The target was ubiquitinyl hydrolase 1 from wheat (Triticum), possibly just one domain of it.

Target sequence: MFIIFLQINLQQGIHNTNEINKKFEHKNRLDKKDLVMLPVLDCDNVNNREGGRHYWVFNINLRDGRFEVLDSNRKLEDVDLMDTASTIVGAVCQLWRKHYPKQSIEHFQIIDIDVPKQISK

The binder was a 119-residue nanobody (VHH), starting from: DVQLVESGGGLVQAGGSLRLSCAASGFTFSNYNMYWGRQAPGKGREWVSGILSIGGITAYASSVKGRFTISRDNAKNTLYLQMNNLKPEDTALYYCARLDTGYGRILYWGQGTQVTVSS

Co-folded model of the target and the binder:
């Protein structure tokens, strides 16, 4: 398992900064891992500063050939979760094309994974 | 101007199949993630399925996984939803959507096509 602490940029579809490229560069050999984990802090945009904060996990599961969404409160039926997950996948695929062109992940599906519900109060 | 026009809805018996189409215009269709949603009478909108612009990566709501298949034809600027083994609870107005990712997201959607599944 390899953990990439998610930068806010991937949640916004940004994939071309030096910091993001360093996390995916070929010397890190993400293509040789079974699982690449990206913890996500779900932050509302600047126009909704009173929105809640929520942690969830996004995985690139190379062993099973899928993207995984693990959220204790939501499933992919949730529009905001699906939108954020899709945005991360798009950015990850751009980075993967750049750094791991011989091992495509563009045929993976996005799957939500059951986790215990998060109780915030 | 962005336009999304759904078609292919109708009345079908439980266990039957329908294929929905969404004709897109006013934007470069192949550059955008595309989605199907639905809204049953008196209910909120529910996300059904999505297909990314990259690689045909798909996602499905758990209630339709294994029964519905999303696809796209970028040469025809058309999004599809193949619906098999339809159930009465699938009765809804089905609409396609384009979500713009990033800061200040913008959602575009069509007028929808009605699917009615009789028992």
């Amino acid at each position: 398992m390899f953990i990439i602490f998610l930068q806010i940029n991937l949640q916004q579809g940004i994939h071309n900064t030096n910091e993001i490229n360093k996390k995916f560069e070929h010397k890190n050999r993400l293509d040789k891992k079974d699982l690449v984990m990206l913890p996500v802090l779900d932050c509302d945009n600047v126009n909704n500063r009173e929105g809640g904060r929520h942690y969830w996990v996004f995985n690139i599961n190379l062993r099973d050939g899928r993207f995984e969404v693990l959220d204790s409160n939501r499933k992919l039926e949730d529009v905001d979760l699906m939108d954020t997950a899709s945005t991360i996948v798009g950015a990850v695929c751009q980075l993967w094309r750049k750094h791991y062109p011989k091992q495509s992940i563009e045929h993976f599906q996005i799957i939500d994974i059951d986790v215990p519900k998060q109780i915030s109060k | 101007d962005v336009q999304l026009v759904e078609s292919g809805g109708g009345l079908v018996q439980a266990g039957g199949s329908l294929r929905l189409s969404c004709a897109a215009s006013g934007f470069t269709f192949s550059n955008y993630n595309m989605y199907w949603g639905r809204q049953a009478p008196g209910k909120g909108r529910e996300w059904v399925s999505g297909i990314l612009s990259i690689g045909g990566i798909t996602a499905y709501a758990s209630s339709v996984k294994g029964r519905f298949t999303i696809s796209r034809d970028n040469a025809k600027n058309t999004l599809y939803l193949q619906m098999n083994n339809l159930k009465p609870e699938d009765t809804a107005l089905y609409y396609c959507a384009r979500l713009d990712t990033g800061y200040g997201r913008i959602l575009y959607w069509g007028q929808g096509t009605q699917v009615t599944v009789s028992s």

The site centered on a helical stretch of the target from V79 to R97, together with the strand carrying Q109 and I110 and the loop residues E77 and E106. Numbering is sequential along each chain and follows no antibody scheme. All structures here were computed models, and the outcomes were predictions drawn from them, with nothing measured. Each trial was compared with the reference, the best design up to that point.

## Trial 1: Y103R and G104P

In the binder's CDR3, Y103 only grazed target Q12, and G104 had no stable partner. Together, Y103R and G104P ranked better and became the new reference. R103 still just brushed Q12, P104 made no lasting contact, and binder S62 lost a backbone hydrogen bond to target E77. The contacts did not explain the gain, and neither substitution could be credited alone.

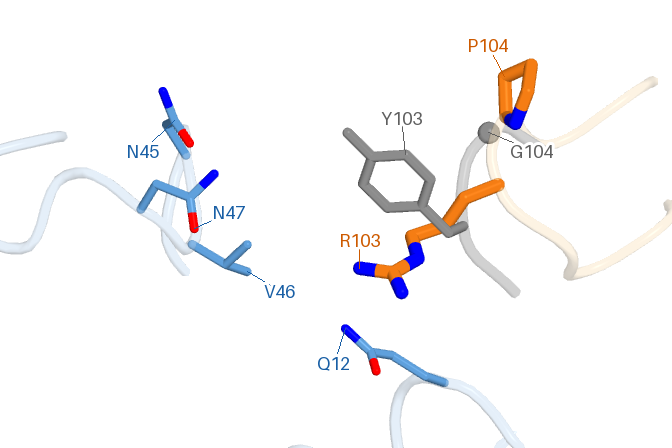
Y103R and G104P near target Q12, N45, V46 and N47, with old side chains gray, new ones orange and target residues blue. The close-ups each come from a single predicted structure, whose polar contacts are dashed; some don't hold up in repeat predictions, and the text doesn't count them.

## Trial 2: R105P

R105P replaced a CDR3 arginine that formed a salt bridge with target D83 and a hydrogen bond with T84. It was predicted to diminish binding sharply and was dropped. No reliable complex emerged, perhaps because this version of the loop could not compensate for the lost polar contacts.

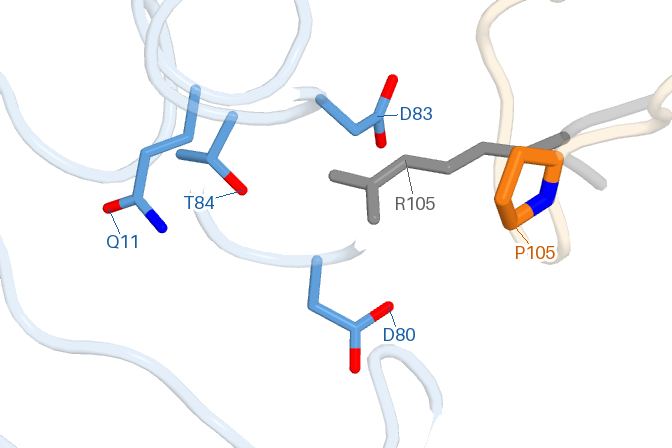
R105P with target Q11, D80, D83 and T84.

## Trial 3: T101E

The binder's T101, also in CDR3, rested against target T87. Glutamate here was expected to hurt, so threonine stayed. E101 found no consistent partner, although binder R103 picked up target L10 and Q11. A negative charge near target D83 may have been unwelcome.

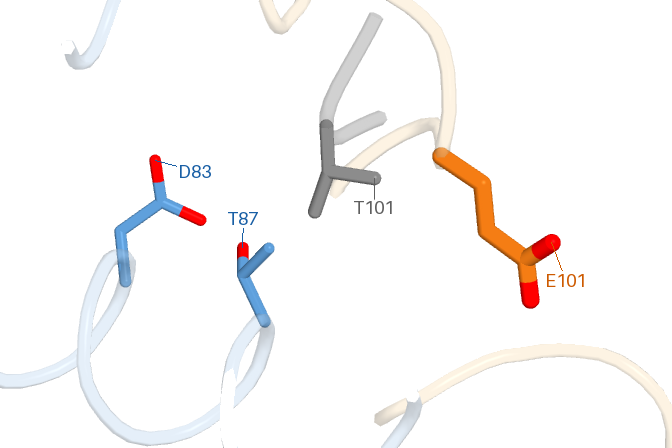
T101E beside target D83 and T87.

## Trial 4: I57F

In CDR2, I57 nestled among target F67, V89, E106 and I110. The phenylalanine variant ranked far worse than the reference. It could not be placed with confidence, plausibly because the ring did not fit this largely hydrophobic pocket.

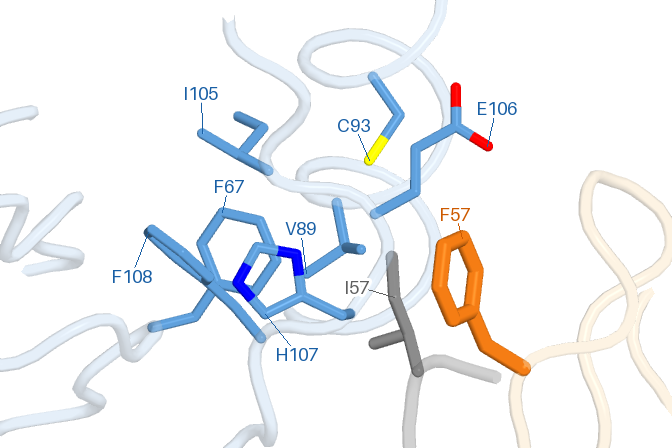
I57F among target F67, V89, C93 and E106.

## Trial 5: Y35L

Y35 of CDR1 lay against target M82 and S86, hydrogen bonding to the serine. Changing it to leucine was computed to be strongly unfavorable. L35 lost steady touch with the target, despite contacts gained by the binder's framework. Leucine probably lacked the reach and flat surface of tyrosine.

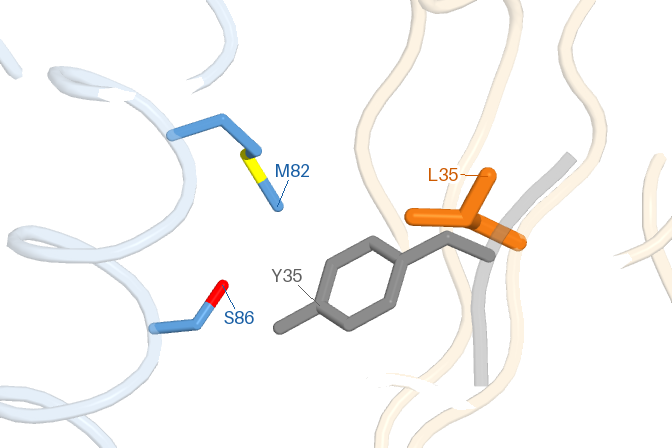
Y35L facing target M82 and S86.

## Trial 6: I54W

The CDR2 residue I54 sat on the target helix at C93, Q94 and R97 and also touched E106. Tryptophan was expected to reduce affinity greatly. The model settled on no convincing arrangement, so excess bulk was only a possible explanation.

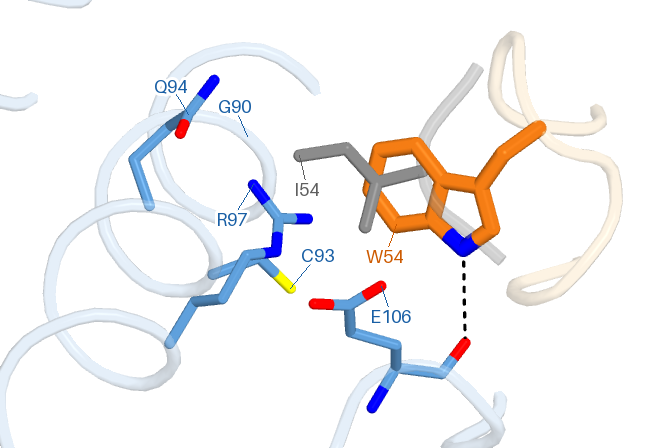
I54W with target C93, Q94, R97 and E106.

## Trial 7: I57L

I57L put an isomer of the binder's isoleucine into the pocket formed by target F67, V89, E106 and I110. This ranked far worse, and I57 was retained. The binding geometry became uncertain. Since leucine matches isoleucine in size and greasiness, this result and I57F suggested that the pocket selected for shape, including where the side chain branched.

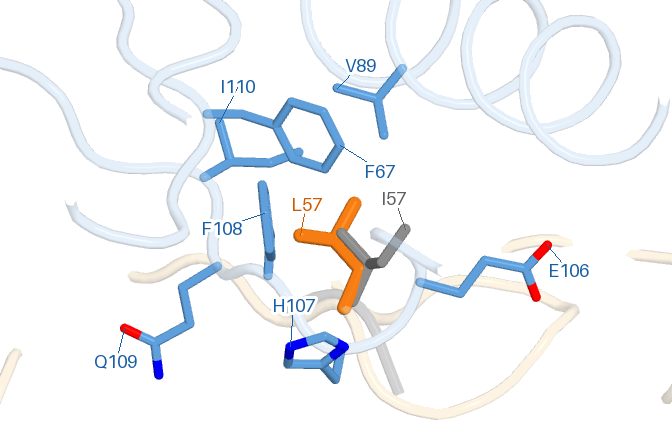
I57L laid onto the earlier design's pose, with target F67, V89, E106 and I110.

## Trial 8: I54G

I54G removed the binder side chain that met target C93, Q94, R97 and E106. The substitution was predicted to diminish binding severely. Glycine held no contact, and binder L52 lost its packing with target S86. The likely cost was nonpolar surface no longer buried against the helix.

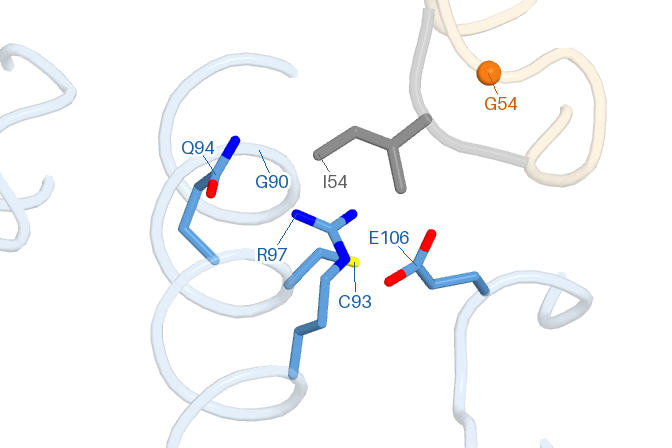
I54G near target G90, C93, Q94 and R97.

## Trial 9: I54Y

Tyrosine next took the place of binder I54 opposite target C93, Q94, R97 and E106. It was computed to be highly unfavorable, leaving the reference unchanged. Y54 packed against G90, Q94 and R97 and hydrogen bonded to Q94, but no longer met C93 or E106. An added hydrogen bond apparently could not replace the fit of a compact aliphatic group.

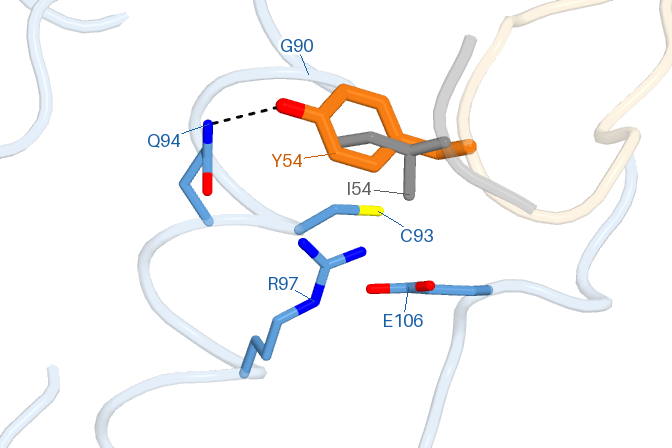
I54Y alongside target G90, C93, Q94 and R97.

## Trial 10: L99V

L99V shortened a CDR3 side chain that leaned on target D83. It was expected to enhance affinity and was carried forward. V99 scarcely reached D83, while binder Y35 switched its hydrogen bond from target S86 to D83. Binder W47 and L52 gained packing with target L76 and I110, respectively, though some contact with E77 and E106 was lost. The smaller residue may have left room for polar partners around the aspartate.

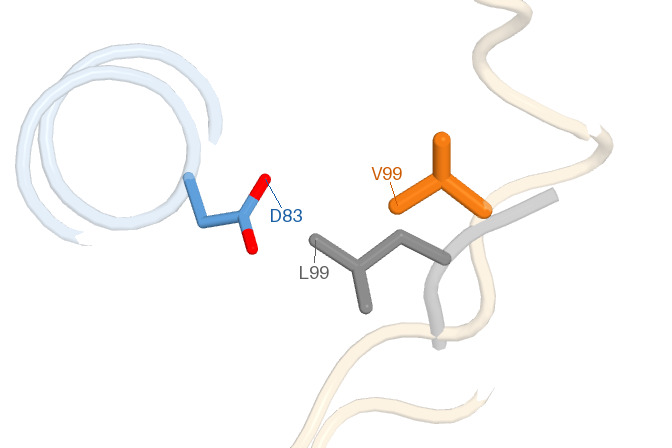
L99V next to target D83.

## Trial 11: R105P

With V99 in place, R105P now replaced a binder arginine that touched target V79 and formed a salt bridge with D83. It was predicted to boost binding and joined the reference. P105 lay against target V79, D80 and D83. Binder T101 took over from Y35 in hydrogen bonding to D83, and Y35 gained target V79.

Only L99V distinguished this variant from that of trial 2, so the effect of proline depended on position 99. Valine perhaps let the stiffened loop settle against the helix.

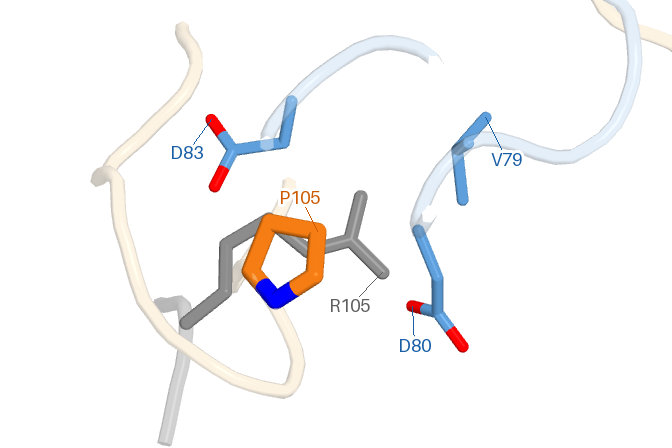
R105P with target V79, D80 and D83.

## Trial 12: L52G

In CDR2, L52 spanned S86 and V89 on the target helix and I110 on the strand. Glycine was expected to hurt badly and was not kept. No dependable pose was found, consistent with the loss of a hydrophobic bridge between those two elements.

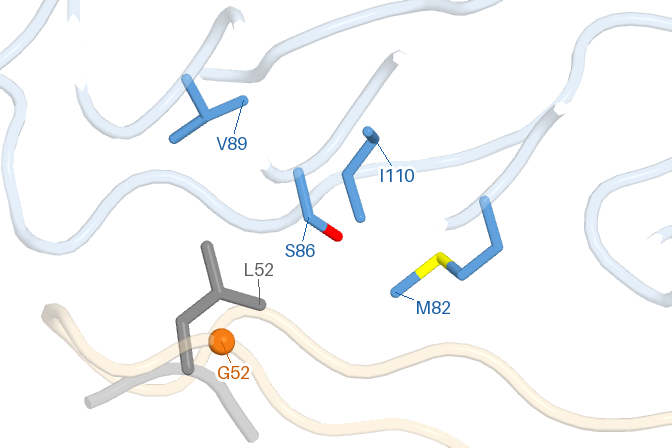
L52G among target M82, S86, V89 and I110.

## Trial 13: I54N and T58I

Binder I54 now contacted target G90, C93 and R97, while T58 shared a main-chain hydrogen bond with target I110. Combining I54N with T58I ranked far worse. The binder's placement was unresolved. The earlier results at position 54 made asparagine a suspect, but the two effects could not be separated.

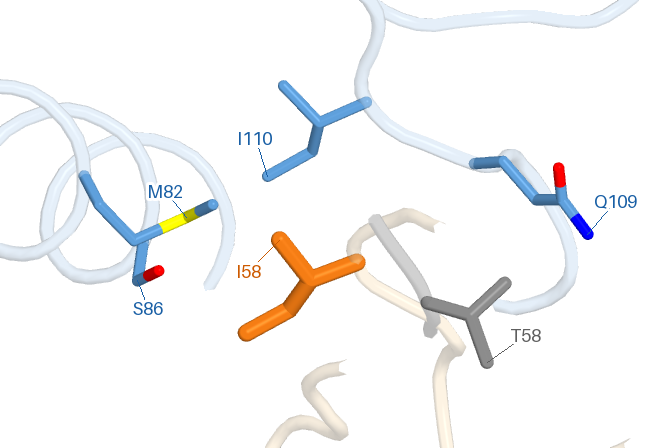
T58I near target M82, S86, Q109 and I110.

## Trial 14: G102K

G102 in CDR3 used its backbone to hydrogen bond with target D83. Lysine was computed to be unfavorable, so glycine remained. K102 only skimmed D83, without that bond. The loop may have needed a backbone shape that glycine adopts most easily.

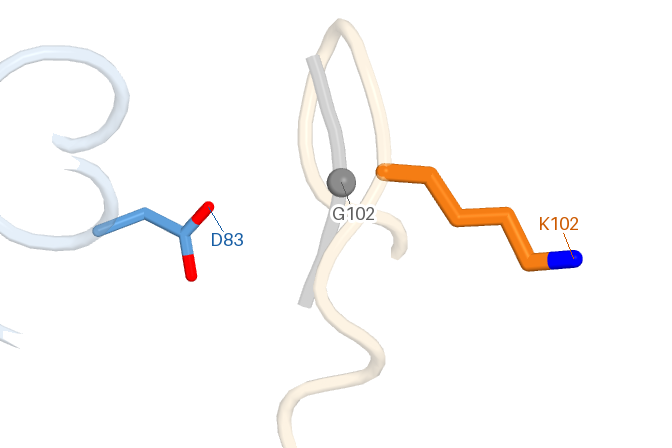
G102K beside target D83.

## Trial 15: G56Y

G56Y added a ring at a CDR2 position with no persistent target contact. Predicted binding was essentially unchanged, and the reference kept glycine. Y56 made a main-chain hydrogen bond with target E106, and binder I54 and R103 gained target Q94 and Q11, respectively. These extra contacts brought no evident advantage.

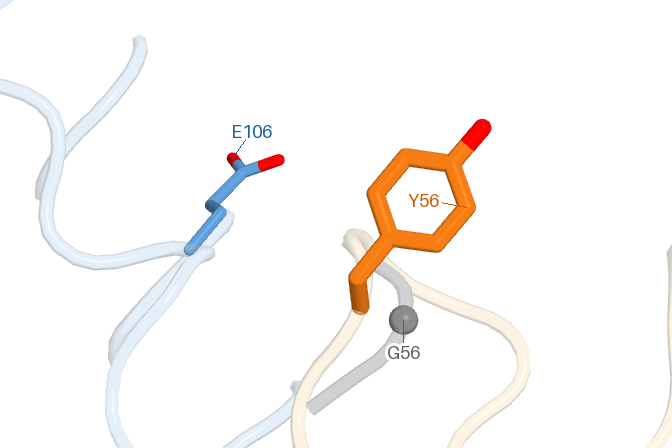
G56Y with target E106.

## Trial 16: A59V

The methyl group of A59 in CDR2 was tucked against target M82 and I110. Valine was expected to reduce affinity substantially and was discarded. V59 kept both partners and added L76, but binder W47 lost target L76 and E77, and Y35 traded target V79 for a hydrogen bond to S86. The added bulk probably nudged neighboring residues out of position.

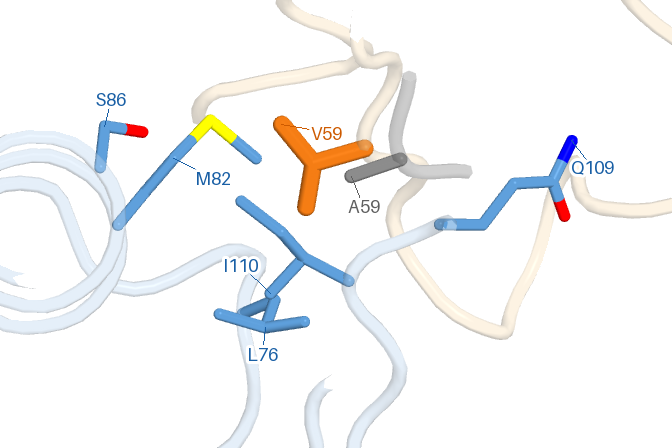
A59V among target L76, M82, S86 and I110.

## Trial 17: R103Y

By now binder R103 touched target L10, formed a salt bridge with D42 and hydrogen bonded to T84. Restoring tyrosine ranked about the same, and arginine stayed. Y103 rested on target L10 and Q11, so packing may have offset the lost polar bonds. This hinted that G104P mattered more in trial 1, although the surrounding loop had since changed.

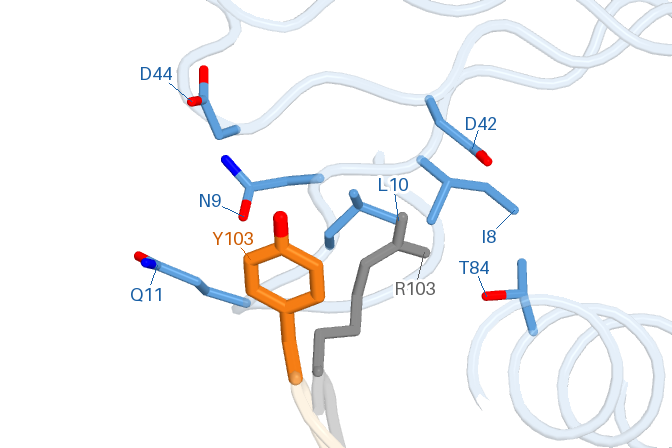
R103Y near target L10, Q11, D42 and T84.

## Trial 18: Y35K

Y35K exchanged the CDR1 ring lying on target V79 and M82 for a flexible, charged chain. It was predicted to diminish binding greatly. K35 made no stable contact, binder W47 lost target V79, and T101 lost target D83. As with leucine, the missing aromatic surface was the likely cause.

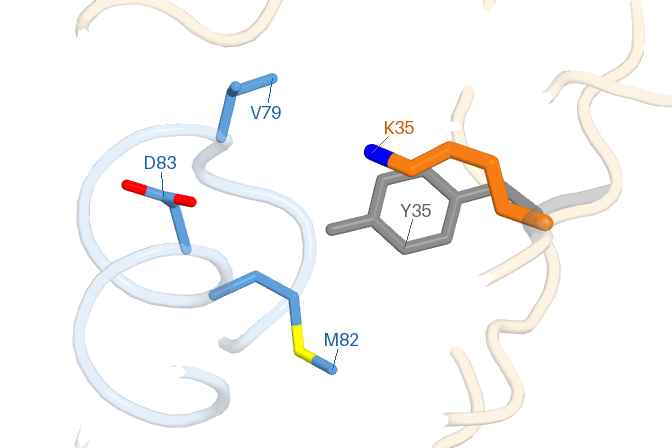
Y35K facing target V79, M82 and D83.

## The best design and what the target favored

The best design, reached in trial 11, carried L99V, Y103R, G104P and R105P. It ranked far better than the start, and its interface was modeled with confidence.

Final sequence: DVQLVESGGGLVQAGGSLRLSCAASGFTFSNYNMYWGRQAPGKGREWVSGILSIGGITAYASSVKGRFTISRDNAKNTLYLQMNNLKPEDTALYYCARVDTGRPPILYWGQGTQVTVSS

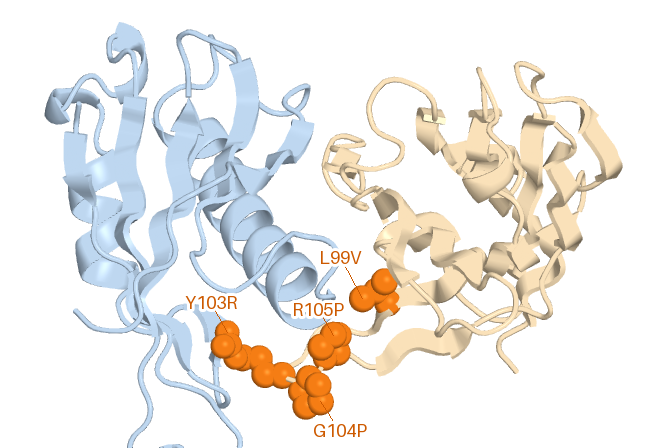
The final complex, with the target pale blue, the binder pale orange and side chains that differ from the start as orange spheres.

The predictions favored a closely fitted, hydrophobic CDR2: L52 and I57 against target V89 and I110, I54 on the helix near C93, and a small A59 beside M82. The backbone of binder T58 paired with target I110, while the binder's aromatic Y35 and W47 covered target V79 and M82.

Around target D83, they favored hydrogen bonds from binder T101 and the G102 backbone, plus packing from P105, which helped only with valine at 99. Binder positions 56 and 103 tolerated tyrosine. The changes to avoid were reshaping the aliphatic residues of CDR2, removing the ring at 35, and placing glutamate at 101 or lysine at 102.